Fitting an antibody to a DUF4180 protein

The starting design is an antibody Fv that sits across a helical face of its target, a DUF4180 domain-containing protein from the Bacteroidota/Chlorobiota group. All structures and binding effects here are computed, with none measured.

Target sequence: MDVSVTIERKEQYLRVIVSGENTLTNVLAYMDEIYKACLTQNVNHVLIEERLTGPNLDTFDVFEVVIKNFGRARTLGLRIAYVDLNADHSKRGLKFAENLAHIRGVNVAVFTDTETANPWLLQDLPGCAA

Starting design: VH: QVQLVQSGAEVKKPGESVKVSCKASGYTLNVPVLHWVRQAPGQGLEWMGWIDLVEGATQYNEKFKGRVTITADKSTSTAYMELSSLRSEDTAVYYCARELWGLDYWGQGTTVTVSS VL: DIQMTQSPSSLSASVGDRVTITCKASQNVQSWLAWYQQKPGKAPKLLISSADILQSGVPSRFSGSGSGTDFTLTISSLQPEDFATYFCQQGLLKPYTFGQGTKVEIK

Modelled complex:
């Protein structure tokens, strides 16, 4: 089953809207699309607005996602604001994923709303008073 | 630039073990996952497992369950693959390869010959 | 395990020909598909990742397409250095599996 990914180029970042079922394969698929877009558009700031349905990925699946992707995130110098818009998902699961990524040097922060995520994402950009 | 340099060829008898090394020359902490892939003579490629060089986490192809062990020494930027209880069908070239966008850098390969 | 089946197993072609190699996955692998070239006695070389992203330093005559289960590698105008064996590989789900290979030979 497919996942829906919309990638909108903003002036200094990509805004990515993701919907579909919360599965390991769908998460790997949408992350691959994001990294391709960052590479081809030469953009390293990403806002991910995730609206996936179904329960949190289990801890093994979260670990797989981090292992498959952290090298790309580091090599591209990404700063990622990850917003989980599924109100049924636990904040503990989000912090687990964040911690796994931080141990591996990935510049990512997790949020439950876009309003707090956007200023954090932009605060290190030249000419931005974020 | 990243280069992966593997240990030299090995000749083994059935039942023995072999340990192949893979050193990342020019390695930075930005090259974090190494895979092991083998190729028997005249055959295709077979994935054996990977290791996360940051924390040493591993995943293995179940085909090799109990016979393959992948480890790393972070201080020397060297990964190791040990295959035990060798059989003649384990005769192959063993490669390490970095994963970033697919397996984009490969070691030169280590030939392991298992014969009586 | 996800089986990767390449077609054809071998082909003969002349310099300048357009060559098409296909790869079929037994399950949906999304775009987690890579293509490799291997010459005798050498390690494989990555040509294409993510189904259609050309690796740096690979000539533009190589291209990839497809998603899901059906993928294609195309060489638009075959050159003498392109005679080799080509492999596809899925990287979505472990064990990460390769196609059996397609040998491209001089006609």
């Amino acid at each position: 089953m497919d996942v829906s990914v919309t990638i909108e180029r903003k002036e200094q970042y990509l805004r990515v809207i993701v919907s579909g079922e919360n599965t390991l394969t769908n998460v790997l698929a949408y992350m691959d699309e994001i990294y391709k877009a960052c590479l081809t558009q030469n953009v390293n700031h990403v806002l991910i607005e995730e609206r996936l349905t179904g329960p949190n990925l289990d801890t093994f699946d979260v670990f797989e996602v981090v292992i498959k992707n952290f090298g790309r995130a580091r090599t591209l110098g990404l700063r990622i604001a990850y917003v989980d818009l599924n109100a049924d998902h636990s904040k503990r699961g989000l912090k687990f994923a964040e911690n796994l990524a931080h141990i591996r040097g990935v510049n990512v922060a997790v949020f439950t709303d876009t309003e707090t995520a956007n200023p954090w994402l932009l605060q290190d950009l030249p000419g931005c008073a974020a | 630039q990243v280069q992966l340099v593997q240990s030299g060829a090995e000749v083994k008898k059935p039942g023995e073990s072999v340990k192949v090394s893979c050193k990342a020359s020019g390695y930075t902490l930005n090259v974090p996952v190494l895979h092991w892939v083998r190729q028997a003579p005249g055959q295709g490629l077979e994935w054996m497992g990977w290791i996360d060089l940051v924390e040493g986490a591993t995943q293995y192809n179940e085909k090799f369950k109990g016979r393959v062990t992948i480890t790393a020494d972070k201080s020397t930027s060297t990964a190791y693959m040990e295959l035990s209880s060798l059989r003649s069908e384990d005769t192959a070239v063993y490669y390490c390869a970095r994963e970033l966008w697919g397996l984009d850098y490969w070691g030169q390969g280590t030939t392991v010959t298992v014969s009586s | 395990d996800i089986q990767m089946t390449q077609s054809p197993s071998s082909l003969s072609a002349s310099v300048g020909d357009r060559v098409t190699i296909t790869c079929k996955a037994s399950q949906n692998v999304q775009s987690w598909l890579a293509w490799y070239q291997q010459k005798p006695g050498k390690a494989p070389k990555l040509l294409i990742s993510s189904a259609d992203i050309l690796q740096s330093g690979v000539p533009s005559r190589f291209s990839g397409s497809g998603s899901g289960t059906d993928f294609t590698l195309t060489i638009s105008s075959l050159q003498p250095e392109d005679f080799a064996t080509y492999f596809c590989q899925q990287g979505l789900l472990k064990p990460y599996t390769f196609g059996q290979g397609t040998k491209v030979e001089i006609k």

Binder residues are marked HC (heavy chain) or LC (light chain), and unmarked residues are the target's. Numbering is sequential along each chain. The HC's first two loops cover F63, I67, F70, R74 and R104, while its third reaches Y35, L39 and R72. The LC lies along the helix from T25 to K36 and also meets E64 and K68.

LC Y96, in CDR-L3, hydrogen-bonds to E64 and rests against K68. Does the replacement LC Y96→L hurt or help binding? It is predicted to hurt. The candidate has no reliable pose, but leucine lacks tyrosine's reach and hydroxyl, so the likely cost is the bond to E64.

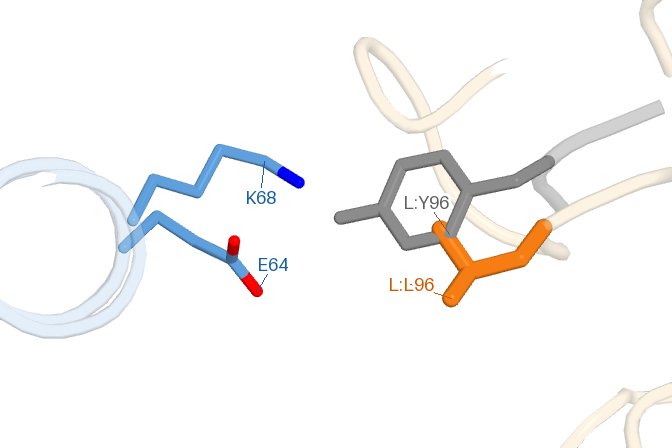
LC Y96→L beside E64 and K68, with the old side chain gray, the new one orange and target residues blue. Only one of the repeated predictions is pictured each time, with dashes for its possible hydrogen bonds; a bond that most other predictions lack is treated as absent in the text.

In CDR-H3, HC L100 touches G71, R72 and T75, with a backbone hydrogen bond to R72. In CDR-L1, LC S31 hydrogen-bonds to D32. How would HC L100→Y/LC S31→L fare against the running best? Likely worse, and its placement is uncertain. Tyrosine may crowd the helix, and leucine cannot bond to D32 as serine does, but either replacement could be responsible.

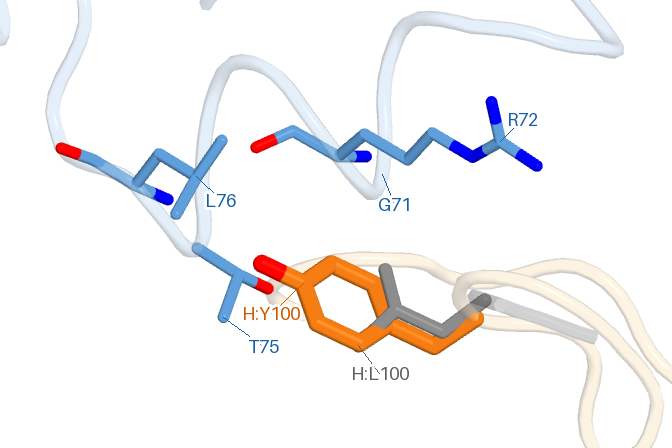
HC L100→Y near G71, R72, T75 and L76.

LC D52, in CDR-L2, forms a salt bridge with K36. Does LC D52→S improve binding? Yes, in the prediction, and it becomes the running best. The serine makes no lasting contact, but LC S31 now hydrogen-bonds to K36, and LC Q30 to the backbone of T25 and A29. The HC loses some packing and the bridge from HC E55 to R104. Removing the charge may let the LC settle differently, though these mixed changes do not fully explain the gain.

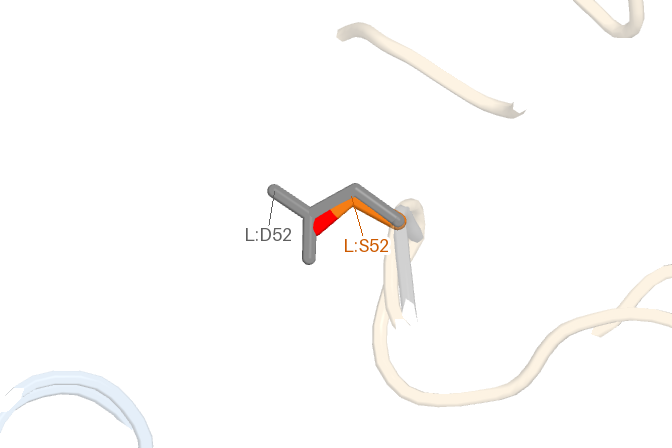
LC D52→S, with no target residue near enough to draw.

HC N30, in CDR-H1, now only grazes R74, while LC S50, in CDR-L2, hydrogen-bonds to D32. Is HC N30→Q/LC S50→W likely to gain or lose affinity? It is expected to lose, and no dependable pose emerges. Tryptophan may be too bulky for the serine's place beside D32, although the glutamine could also contribute.

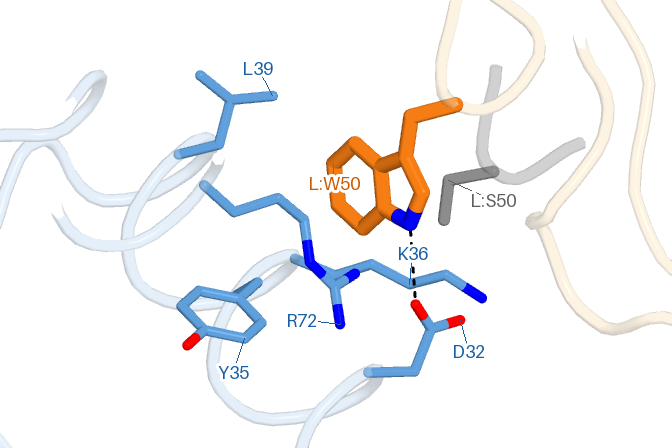
LC S50→W among D32, Y35, K36, L39 and R72.

LC I53, in CDR-L2, leans on L39, and the backbone of LC G91, in CDR-L3, hydrogen-bonds to K68. Does LC I53→V/LC G91→E help or hurt? It hurts badly in the model, leaving the contacts unresolved. Glutamate might seem a natural partner for lysine, but there may be no room for a side chain here. The shorter valine could also weaken packing on L39.

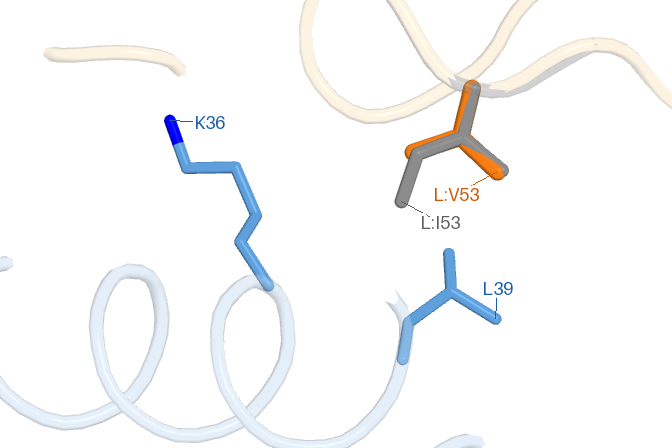
LC I53→V next to K36 and L39.

HC L100 at this point rests against G71. Were the binder to carry HC L100→D, how would it fare? Likely worse than the running best. Without a trustworthy pose the cause is a guess, but holding a short, charged side chain against the helix may cost it favorable contact with water.

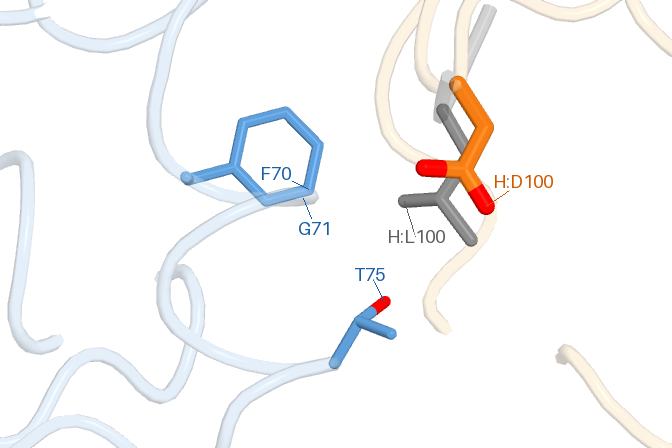
HC L100→D near F70, G71 and T75.

HC D52, in CDR-H2, touches F63 and I67 and forms a salt bridge with R104. Is binding improved with HC D52→N? No, predicted binding declines, and the pose is unsettled. Asparagine keeps nearly the same shape while dropping the charge, which suggests that the pairing with R104 matters.

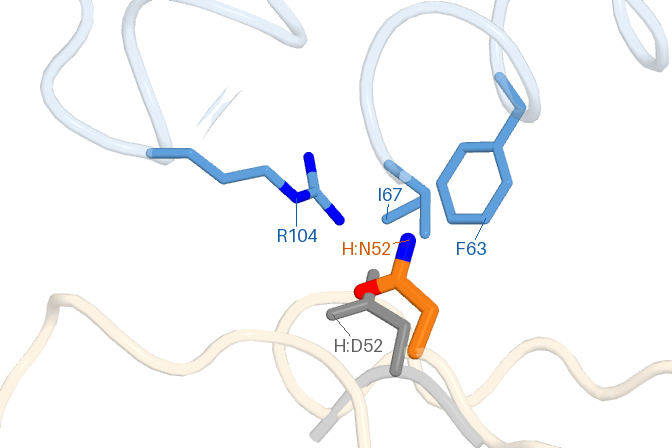
HC D52→N with F63, I67 and R104.

HC P32, in CDR-H1, only brushes F70. Should HC P32→Q gain or lose affinity? It is predicted to gain, and is carried forward. The glutamine lies against F70 and R104, the backbone of HC L29 bonds to R74, and HC V33 and HC W50 recover their packing on F70 and I67. Longer reach may help, as may freeing the loop from proline's rigid ring.

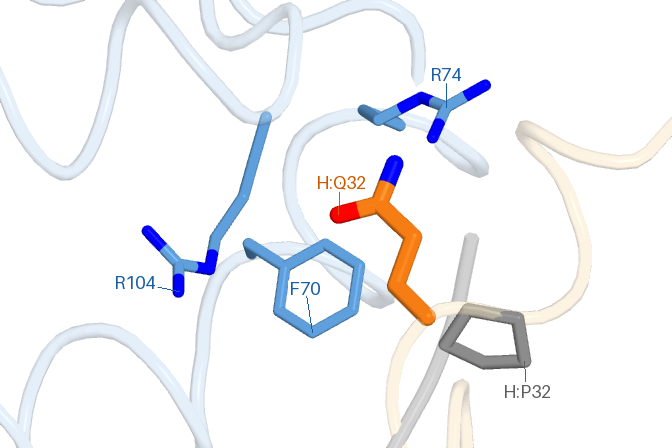
HC P32→Q near F70, R74 and R104.

Besides that backbone bond from HC L29 to R74, the running best has HC L100 against F70 and G71. Does HC L29→N/HC L100→Q hurt or help? It helps computed binding, and both replacements stay. HC N29 scarcely meets R74, and HC Q100 keeps the contact with G71. New hydrogen bonds join HC Q32 to the backbone of R104 and LC Y96 to K68. Neutral, flexible glutamine may suit the helix better than aspartate or tyrosine, but its share of the gain is unknown.

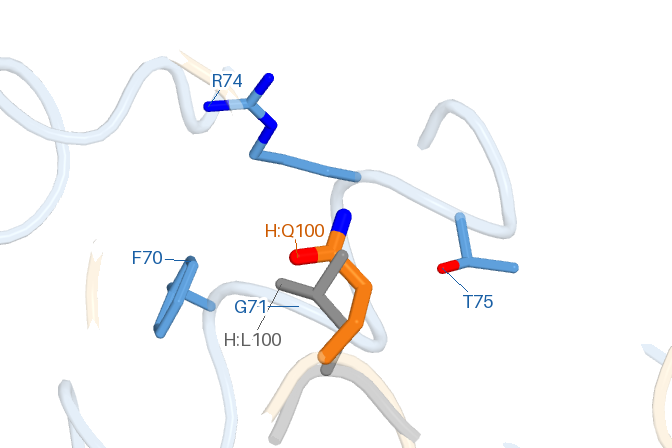
HC L100→Q beside F70, G71, R74 and T75.

LC L92, in CDR-L3, sits against L28. How would LC L92→Q compare with the running best? Likely far worse, with no clear pose. A polar amide is probably a poor substitute in this hydrophobic contact between leucines.

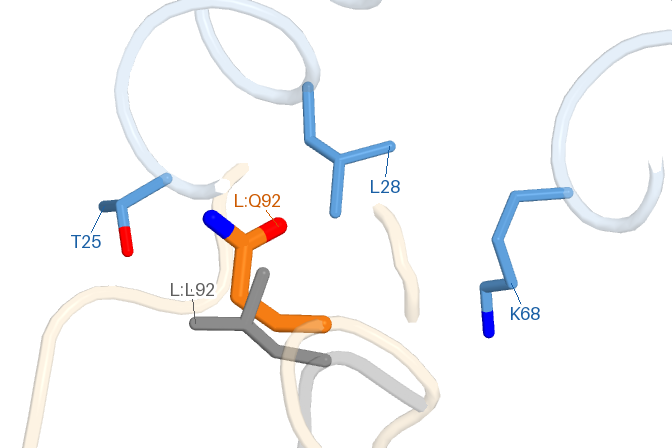
LC L92→Q near T25, L28 and K68.

LC Q30, in CDR-L1, touches A29 and hydrogen-bonds to the backbone of T25 and A29. Does LC Q30→Y bind better? Yes, as modelled, making it the running best. Tyrosine gives up those bonds but still covers A29, while LC W32, LC S50 and LC L93 pick up packing on D32, K36 and T25 respectively. A flat ring over the small alanine may seat the LC more snugly.

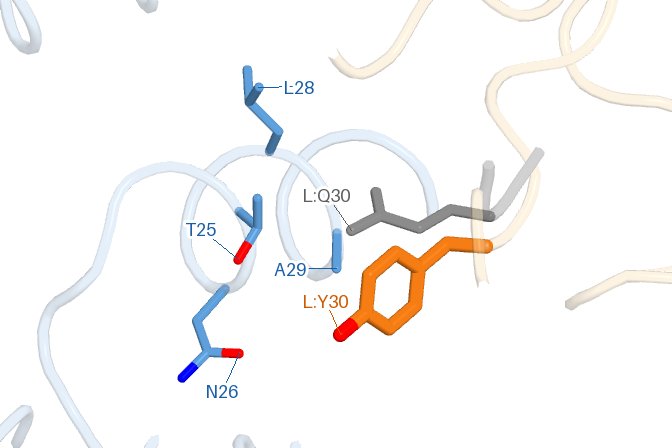
LC Q30→Y along T25, N26, L28 and A29.

LC S31 hydrogen-bonds to K36, and LC L92 packs against T25 and L28. Would LC S31→I/LC L92→S gain or lose affinity? A large loss is predicted, and the binder cannot be placed reliably. Serine removes hydrophobic bulk beside L28, echoing the earlier result with glutamine, though isoleucine may also crowd the space by K36.

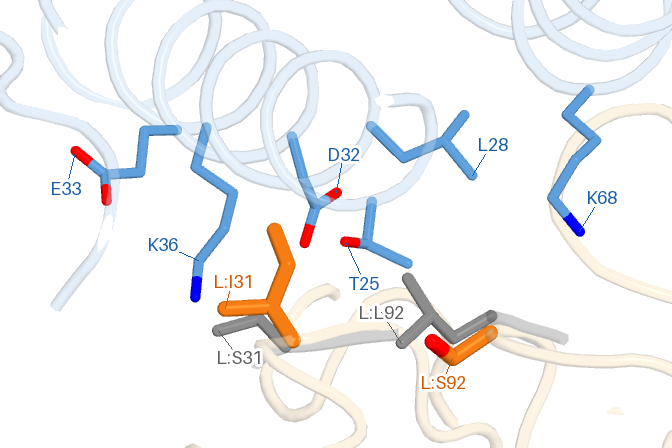
LC S31→I/LC L92→S with T25, L28, D32, E33, K36 and K68.

HC Q32 lies against F70 and R104 and bonds to the latter's backbone, while LC S31 still bonds to K36. Does HC Q32→Y/LC S31→G help or hurt? It is computed to help, and both are kept. The tyrosine only skims F70, and the glycine hardly reaches D32 and K36. HC V31 now packs against F70, R74 and R104, while HC N30 loses a bond to R74, and HC D52 and HC E55 leave F63. The gain may come from CDR-H1 resettling, but neither replacement can be credited alone.

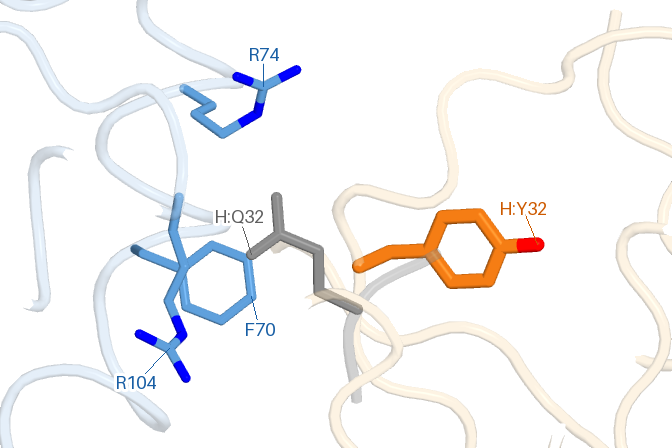
HC Q32→Y near F70, R74 and R104.

LC W32, in CDR-L1, hydrogen-bonds to the backbone of L28 and touches L28, D32, K68, N69 and R72. Does LC W32→V improve on the running best? No, predicted binding falls sharply, and no convincing pose remains. Valine probably cannot span the two helices as tryptophan does, and its side chain offers no hydrogen bond.

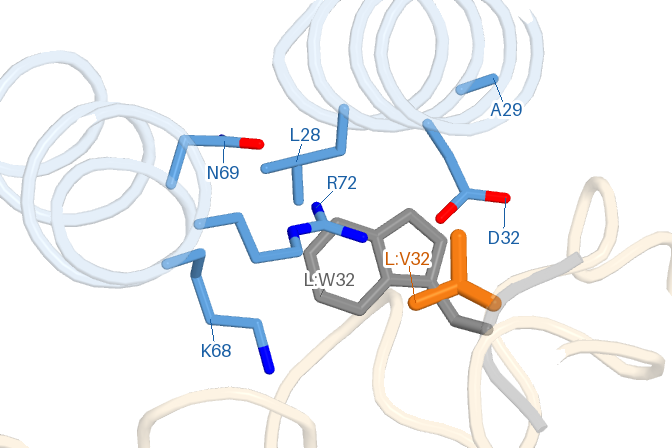
LC W32→V amid L28, A29, D32, K68, N69 and R72.

The best design overall carries HC L29→N/HC P32→Y/HC L100→Q and LC Q30→Y/LC S31→G/LC D52→S. It is predicted to bind far better than the start, with a confidently modelled interface.

Final design: VH: QVQLVQSGAEVKKPGESVKVSCKASGYTNNVYVLHWVRQAPGQGLEWMGWIDLVEGATQYNEKFKGRVTITADKSTSTAYMELSSLRSEDTAVYYCAREQWGLDYWGQGTTVTVSS VL: DIQMTQSPSSLSASVGDRVTITCKASQNVYGWLAWYQQKPGKAPKLLISSASILQSGVPSRFSGSGSGTDFTLTISSLQPEDFATYFCQQGLLKPYTFGQGTKVEIK

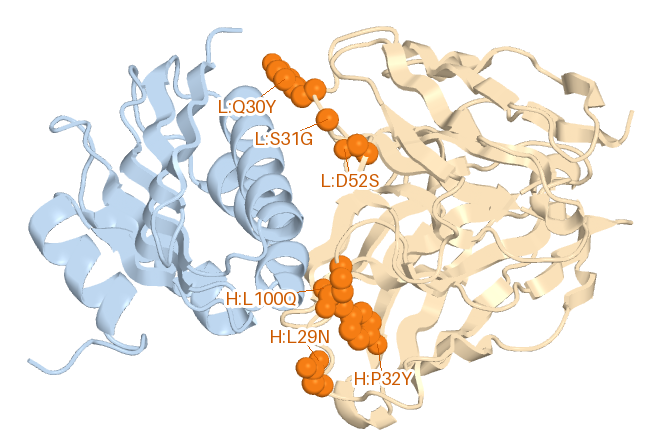
The final complex, with the target pale blue, the binder pale orange and side chains that differ from the start as orange spheres.

Against this target, the predictions favor a large aromatic at LC W32, a hydrophobic side chain at LC L92 beside L28, tyrosine at LC Y96 to reach E64, and an acid at HC D52 facing R104. They also prefer tyrosine over A29 at LC position 30, and serine to aspartate at LC position 52. HC V31 on F70 and HC W101 against Y35, L39, R72 and L76 add broad packing, though neither is varied here.

The predictions argue against shrinking or polarizing the hydrophobic anchors, aspartate at HC position 100 and a return to proline at HC position 32. More tentatively, since the evidence comes from paired replacements, they favor glutamine at HC position 100 and keeping LC positions 31, 50 and 91 small.